# Side-chain recognition between a minibinder and a sulfur carrier protein

The site on the molybdopterin synthase sulfur carrier subunit from Pseudomonadota posed a mixed chemical problem. Its strands and loops placed nonpolar side chains, which favor burial, beside acidic groups, which are costly to take out of water. A helical minibinder of 94 residues had to accommodate both. All structures and binding outcomes described here were computed rather than measured.

Target sequence: MQTHKQIDVLYFASLAEQAGKDEERLSFDGDSLVALYQQLTERYNFRLAQHKIAVAINHEITDWDTPIQQGDIVAFIPPVAGG

Starting binder sequence: NLLKQRIEQIMLVKILKMVINAIEKLVPDEEKDLRDKLIKVLQDGIDLIEKGGKSADEVMAFAEKELKKVDPEYAAWIMKILDILLEVYRRELQ

The two are predicted to dock like this:
């Protein structure tokens, strides 16, 4: 039996448009930001690769290898769409 | 109350610094002049709090006005980030 983490995810710009929402609370197995983004990409058909996106945990920009912890607020911040 | 106002000021400074960091990572070197102008507005916003004692709401209004002068599309992008992150912080105080 696995213990799921409860996290809040914030979406911005094109990611928010593709997800249809600015935020959601979700259950997530594991601690990988890469895996989380892959899962959400499959769910919402995100177009942007992770290397084009800044990621933050609890309002601090972080590396993609930073582990997710219970209760974290994860933000995916893409570049502005269009010019 | 005064404690709540100070907490919101501290939180907005943290958020402004985080957004500056995101702009540094996300705006390409080909747009360095634009990037520098956007960052300058956000740094001025931090100064309005730290030197001027302005409220979070006053700095948000300042940032929106000044960012629109630099680039309306980036202004919308930045202001949405600031709005959501500040709201998340306010909920964390509950």
């Amino acid at each position: 039996m696995q213990t799921h983490k409860q996290i809040d995810v914030l979406y911005f710009a094109s990611l928010a448009e593709q997800a249809g929402k600015d935020e959601e609370r979700l259950s997530f197995d594991g601690d990988s930001l890469v895996a989380l983004y892959q899962q959400l990409t499959e769910r919402y058909n995100f177009r942007l690769a992770q290397h084009k996106i800044a990621v933050a945990i609890n309002h601090e920009i972080t590396d993609w290898d930073t582990p997710i912890q219970q209760g974290d607020i994860v933000a995916f911040i893409p570049p502005v769409a269009g010019g | 109350n005064l404690l709540k106002q100070r907490i919101e000021q501290i939180m907005l400074v943290k958020i402004l610094k985080m957004v500056i960091n995101a702009i540094e990572k996300l705006v390409p070197d080909e747009e360095k002049d634009l990037r520098d102008k956007l960052i300058k507005v956000l740094q001025d916003g931090i100064d309005l709090i730290e030197k001027g004692g302005k409220s979070a709401d006053e700095v948000m209004a300042f940032a929106e006005k000044e960012l629109k002068k630099v680039d309306p599309e980036y202004a919308a992008w930045i202001m949405k980030i600031l709005d959501i992150l500040l709201e998340v912080y306010r909920r964390e105080l509950q």

Two binder helices formed the starting interface. On helix 1, Met18 lay against target His59, Glu60, Ile61 and Ile77, and Leu26 against target Ile53, Ala54, Ile77 and Pro79. On helix 4, Trp77 hydrogen-bonded to the backbone of target Pro78, while Lys80 and Arg91 paired with target Asp22 and Glu23, respectively. Each variant was made from, and compared with, the best binder so far, called the parent sequence.

1. Checked in silico, Leu26→Arg + Ile84→Val + Glu92→Gln looked like a large downgrade. No reliable pose emerged. Arginine would bring a charge into the nonpolar patch that binder Leu26 had covered, and valine would shorten a side chain resting on target Leu10, Phe12 and Asp22. Either could have contributed.

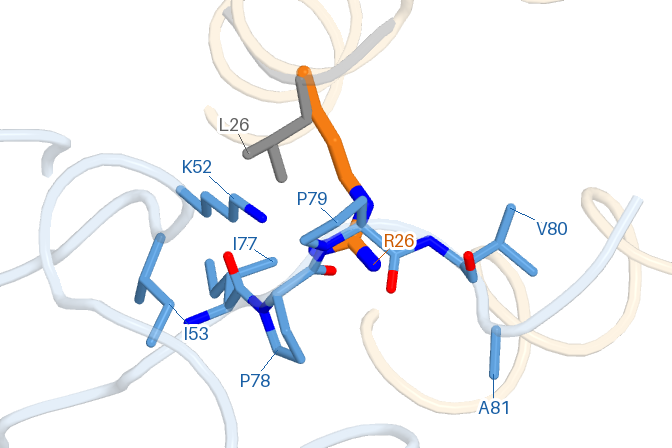
Leu26→Arg is laid onto the parent's pose near target Ile53, Ile77 and Pro79, with the old side chain gray, the new one orange and target residues blue. Throughout, dashed lines are the polar contacts of just the one model drawn; some don't hold up in repeat predictions, and the text doesn't count them.

2. Compared with the parent sequence, the binder carrying Met18→Tyr + Leu26→Phe showed a large loss of predicted affinity. It could not be placed with confidence. Both swaps put rigid rings where aliphatic side chains had fitted against the target, so crowding was a plausible cause.

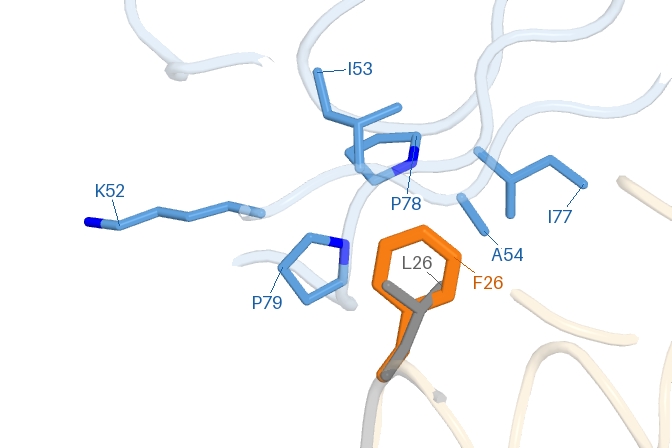
Leu26→Phe is laid onto the parent's pose near target Ile53, Ala54, Ile77 and Pro79.

3. The Ala22→Phe + Glu73→Val + Leu85→Gln variant was predicted to bind far less tightly. In the parent, Ala22 had grazed target Ile61, Glu73 had rested on target Val80, and Leu85 had met target His59 through packing and a backbone hydrogen bond. Without a dependable pose, the loss could not be traced to any one of them.

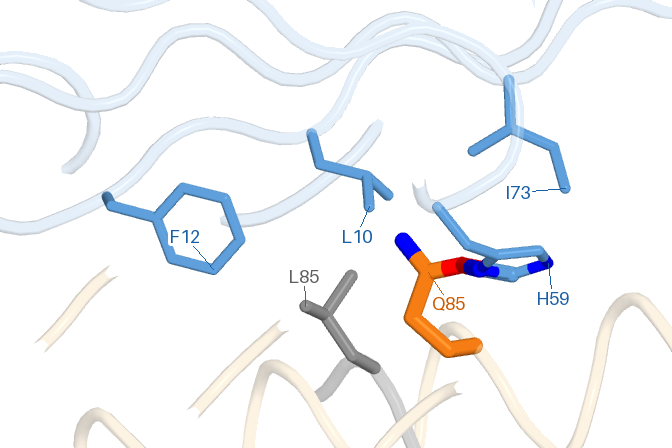
Leu85→Gln is shown with target Leu10, Phe12, His59 and Ile73.

4. Once Ile84→Lys was introduced, binding was expected to increase greatly. Isoleucine had touched target Leu10, Phe12 and Asp22 without offering the acid a countercharge. Lysine kept the Phe12 contact and formed salt bridges with target Asp22 and Glu23, while binder Lys80 gave up its own bridge. A hydrocarbon stem ending in a positive charge apparently suited this border between nonpolar and acidic surface. The variant became the parent sequence.

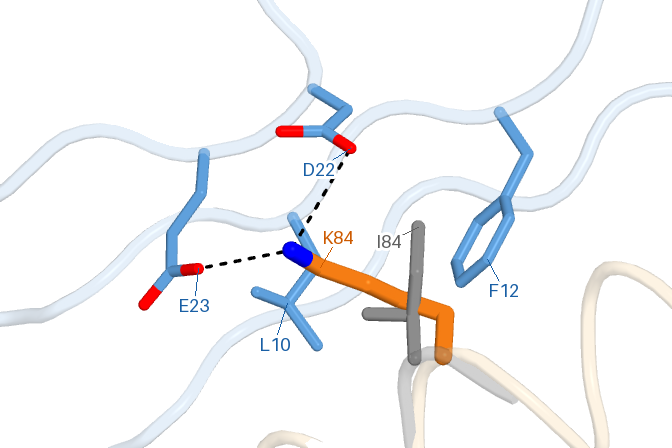
Ile84→Lys is shown with target Leu10, Phe12, Asp22 and Glu23.

5. With Leu26→Ile + Arg91→Asn + Glu92→Asp applied, predicted binding was sharply reduced. Isoleucine, branched nearer the backbone than leucine, kept target Pro79 but lost Ile53, Ala54 and Ile77. The short, neutral asparagine lost the salt bridge to target Glu23, and binder Lys84 lost its bridge to target Asp22. Packing and charge pairing probably both suffered.

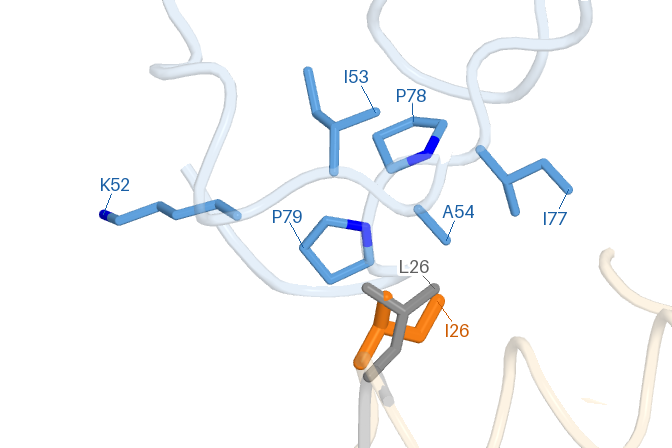
Leu26→Ile is shown with target Ile53, Ala54, Ile77 and Pro79.

6. For Lys25→Ile + Leu85→Pro + Glu92→Gln, the computed verdict was an improved binder. The swapped residues kept their respective contacts with target Ala54, His59 and, marginally, Ile73, which explained little. Elsewhere, binder Lys14 gained a hydrogen bond to the backbone of target Asn58 and a salt bridge with Glu60, and binder Ile81 reached target Ile77, suggesting an indirect benefit. All three swaps were carried forward.

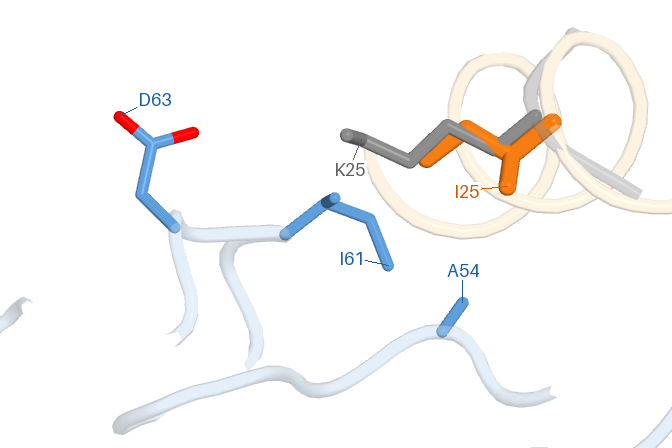
Lys25→Ile is shown with target Ala54, Ile61 and Asp63.

7. Assessed computationally, Leu26→Phe + Tyr74→Lys + Lys84→Arg looked like a severe downgrade. Phenylalanine kept leucine's partners and added target Pro78, and the new lysine stayed on target Val80. Arginine hydrogen-bonded to the target backbone at Tyr11 and Asp22 but bridged only Asp22, leaving Glu23. Binder Lys14 also lost its salt bridge. The added contacts apparently did not compensate.

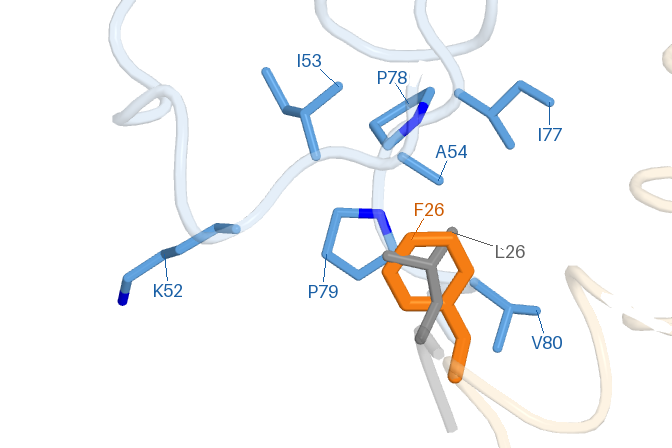
Leu26→Phe is shown with target Ile53, Ala54, Ile77, Pro78 and Pro79.

8. Relative to the parent sequence, the binder carrying Ile15→Asn + Ile25→Met + Lys84→Ala showed a steep fall in modelled affinity. Asparagine gained a hydrogen bond to target His59, and methionine added target Ile61. Alanine, however, touched only target Phe12 and forfeited both salt bridges, a likely cost even though binder Lys80 paired with target Asp22 again. Binder Lys14 also lost its hold on target Asn58 and Glu60.

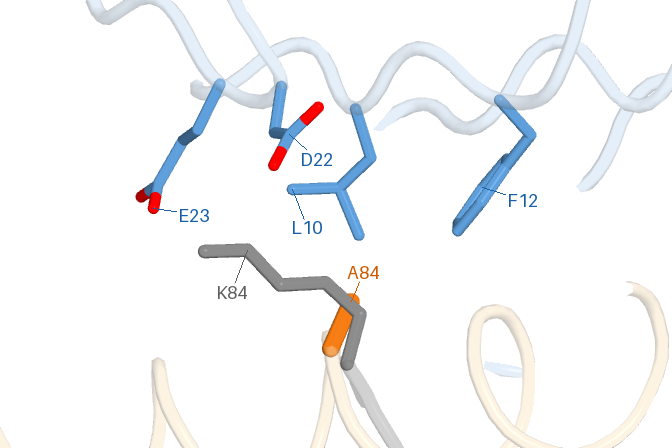
Lys84→Ala is shown with target Leu10, Phe12, Asp22 and Glu23.

9. The Ala22→Ser + Arg91→Thr variant was computed to bind much less tightly. The more polar serine only brushed target Ile61, where alanine had packed, and threonine could not replace the salt bridge to target Glu23. As in variant 5, removing binder Arg91 accompanied a large loss, although neither variant isolated it.

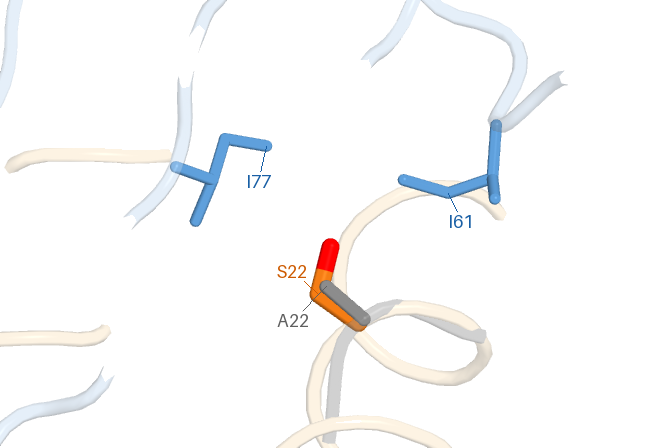
Ala22→Ser is shown with target Ile61 and Ile77.

10. Once Tyr74→His + Lys84→Arg was introduced, binding was expected to decrease. Histidine preserved the contact with target Val80. Arginine again engaged target Asp22 while giving up Glu23 and Leu10. Positive charge alone therefore seemed insufficient at binder position 84, though histidine may have shared the cost.

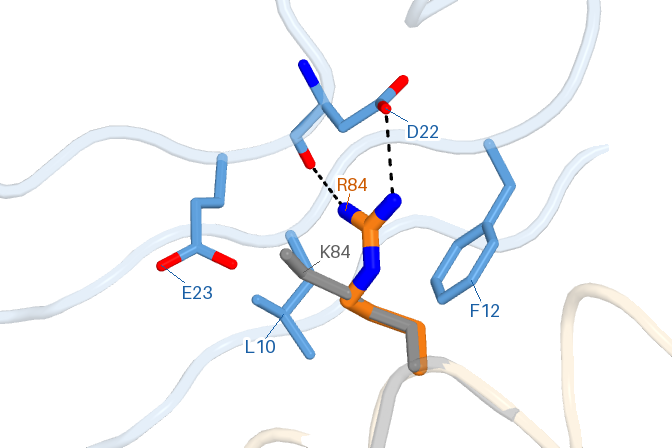
Lys84→Arg is shown with target Leu10, Phe12, Asp22 and Glu23.

11. With Lys14→Met + Met18→Gln + Ile81→Ala applied, modelled binding was greatly reduced, and the pose was uncertain. The swaps removed the charge facing target Glu60, made the side chain over target Ala56 and Ile61 polar, and truncated the one against target Phe12 and Ile77. Their separate costs were unknown.

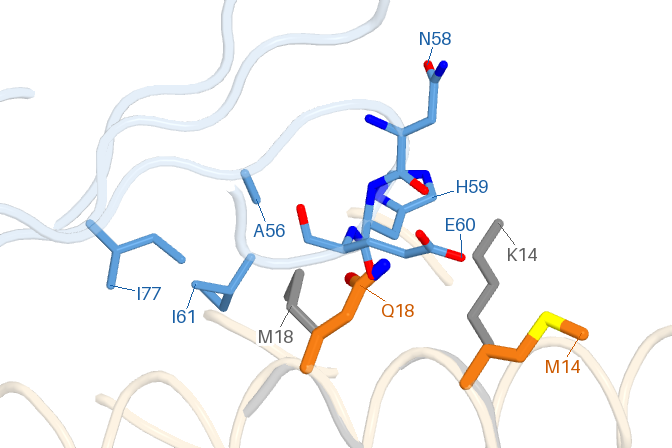
Met18→Gln and Lys14→Met are laid onto the parent's pose near target Ala56, Asn58, His59, Glu60 and Ile61.

12. For Lys14→Gln + Ile81→Phe, the predicted verdict was a badly impaired binder. No trustworthy complex was obtained. Neutral glutamine could not retain the salt bridge with target Glu60, and phenylalanine may have fitted poorly in isoleucine's place against target Phe12 and Ile77.

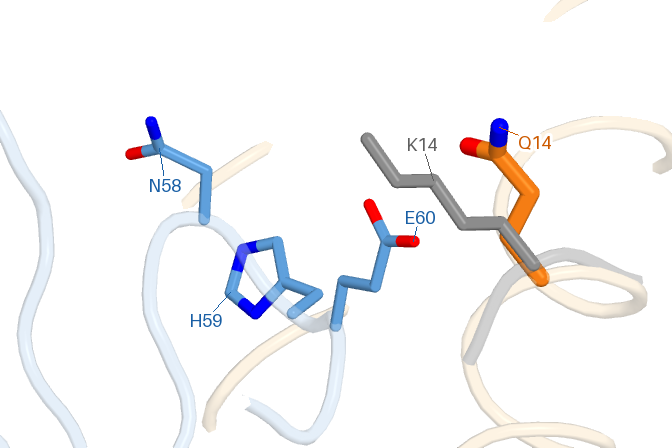
Lys14→Gln is shown with target Asn58, His59 and Glu60.

13. Checked in silico, Lys14→Arg + Lys80→Tyr + Lys84→Gly looked like a major downgrade. Tyrosine gained packing against target Phe12 and Ala13 and a hydrogen bond to the latter's backbone. But arginine only skimmed target Asn58 and His59, and glycine made no lasting contact. Losing the salt bridges of binder Lys14 and Lys84 probably outweighed the gain.

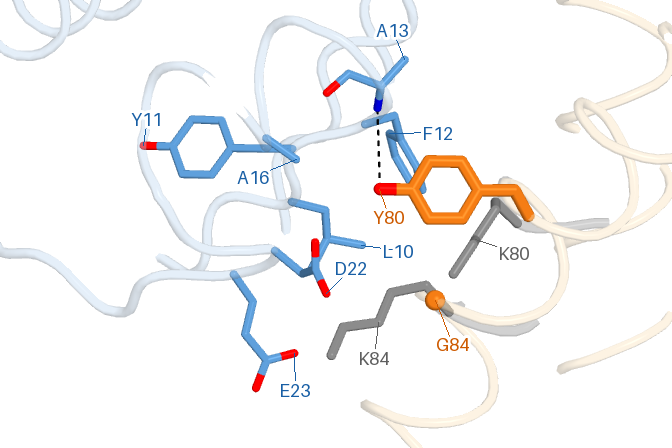
Lys84→Gly and Lys80→Tyr are shown with target Phe12, Ala13, Asp22 and Glu23.

14. Compared with the parent sequence, the binder carrying Lys80→Pro + Tyr89→Val showed a gain in predicted affinity. Proline, like lysine, scarcely met target Phe12, and valine made less contact with target His59 than tyrosine had. Binder Ile15 now packed against that histidine, but binder Glu87 approached the like-charged target Glu23. These contacts did not clearly explain the gain. Both swaps entered the parent sequence.

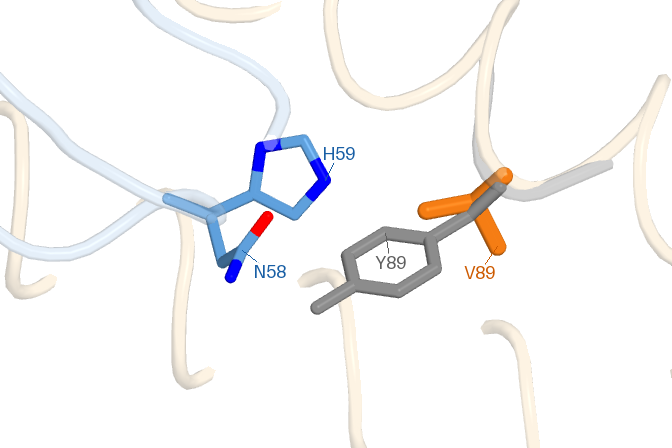
Tyr89→Val is shown with target Asn58 and His59.

15. The Met18→Phe + Ile81→Lys variant was predicted to bind far more weakly. It lacked a reliable pose. A rigid ring may not have followed methionine's path across target Ala56, His59, Glu60 and Ile61, while lysine would bring a charge against the nonpolar target Phe12 and Ile77.

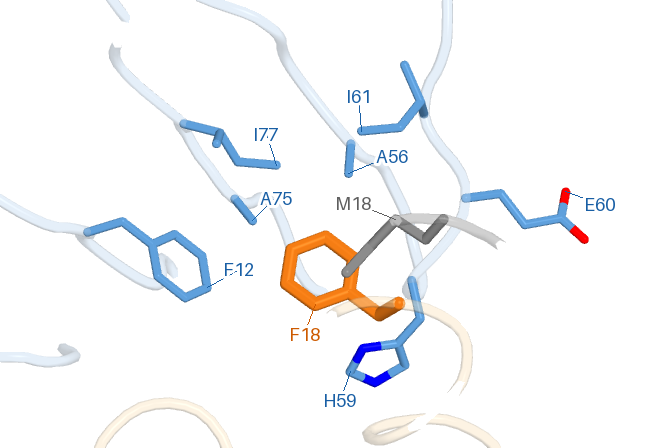
Met18→Phe is shown with target Ala56, His59, Glu60 and Ile61.

16. Once Tyr74→Phe was introduced, binding was expected to stay level. Both rings lay against target Val80, suggesting that the hydroxyl group contributed little. The parent sequence kept tyrosine.

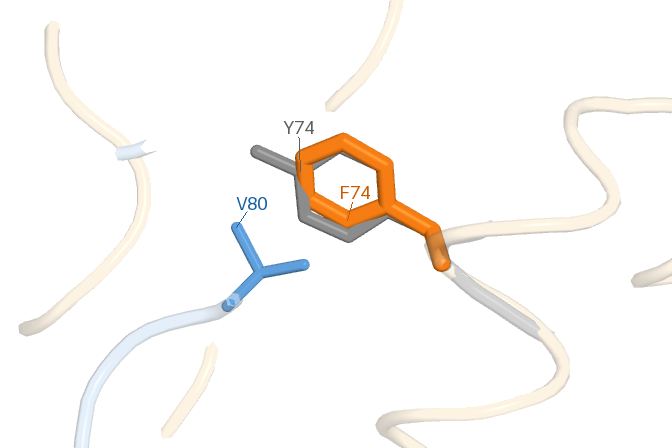
Tyr74→Phe is shown with target Val80.

17. With Arg35→Lys + Pro85→His applied, predicted binding was maintained. Position 35, on binder helix 2, made no stable target contact in either form. Histidine added target Leu10 and Phe12 to proline's contact with His59, without evident net benefit. Neither swap was retained.

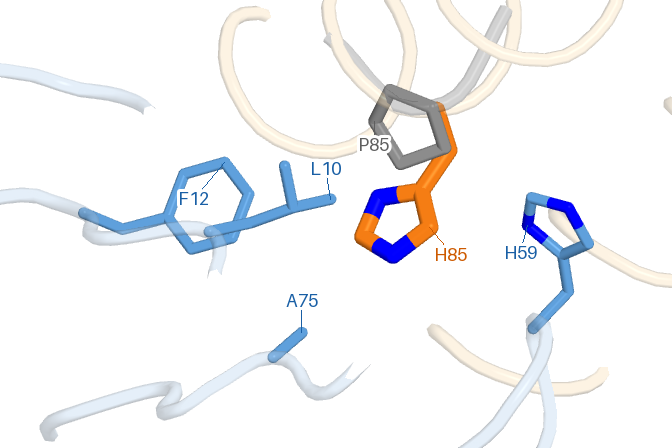
Pro85→His is shown with target Leu10, Phe12, His59 and Ala75.

18. For Met18→Ile, the computed verdict was a strongly impaired binder. Isoleucine kept target His59, Glu60 and Ile61 but no longer reached Ala56, and binder Lys14 lost its hydrogen bond to target Asn58. This single swap suggested that methionine's unbranched, flexible, nonpolar chain mattered, consistent with the losses in variants bearing tyrosine, glutamine or phenylalanine there.

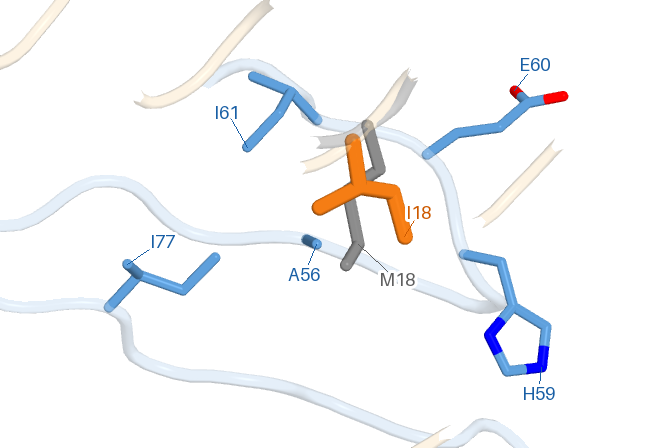
Met18→Ile is shown with target Ala56, His59, Glu60 and Ile61.

19. The Asn21→Lys + Pro85→Ser variant was predicted to bind about as tightly as the parent sequence. Lysine rested on target Ile61 as asparagine had. Serine loosened the contact with target His59, while binder Val89 moved against that residue, perhaps compensating. Neither swap was carried forward.

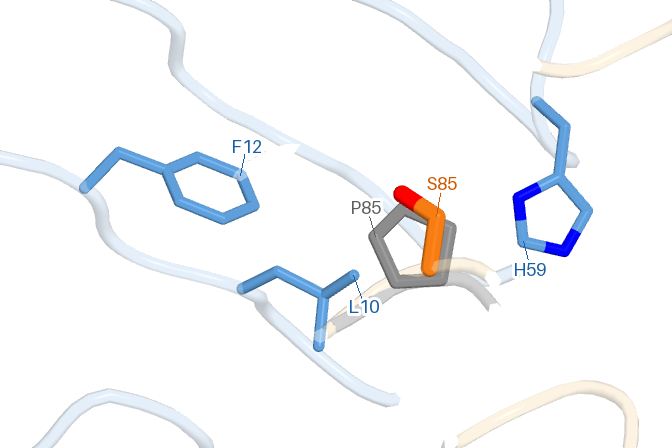
Pro85→Ser is shown with target Leu10, Phe12 and His59.

The best design overall was variant 14, which differed from the start by Lys25→Ile + Lys80→Pro + Ile84→Lys + Leu85→Pro + Tyr89→Val + Glu92→Gln. Its interface was modelled with confidence, and its predicted binding was far better than that of the starting binder.

Final binder sequence: NLLKQRIEQIMLVKILKMVINAIEILVPDEEKDLRDKLIKVLQDGIDLIEKGGKSADEVMAFAEKELKKVDPEYAAWIMPILDKPLEVVRRQLQ

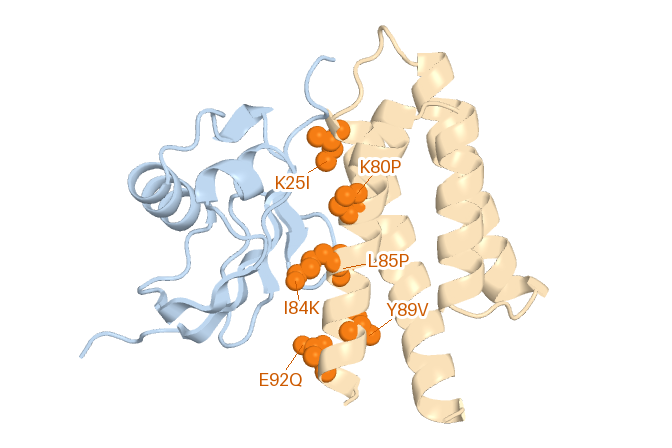
The whole final complex is shown with the target pale blue, the binder pale orange and side chains differing from the start as orange spheres.

The predictions favored a binder that combined closely fitted nonpolar side chains with well-placed positive charges. The clearest evidence, from single swaps, supported lysine at binder position 84, lying across target Phe12 and bridging Asp22 and Glu23, and methionine at binder position 18, reaching target Ala56. Combined swaps suggested keeping binder Leu26 and Ile81 on the nonpolar surface around target Ile77, binder Lys14 beside target Asn58 and Glu60, and binder Arg91 paired with target Glu23. Binder Trp77 held the target loop from Pro78 to Val80 but was never varied.

Binder position 74 accepted either tyrosine or phenylalanine, and position 85 tolerated several side chains. The predictions disfavored variants with branching or rings at binder position 18, departures from leucine at 26 or isoleucine at 81, or loss of the positive charge at 14, 84 or 91. Even the seemingly conservative arginine in place of binder Lys84 appeared only in variants with weaker predicted binding.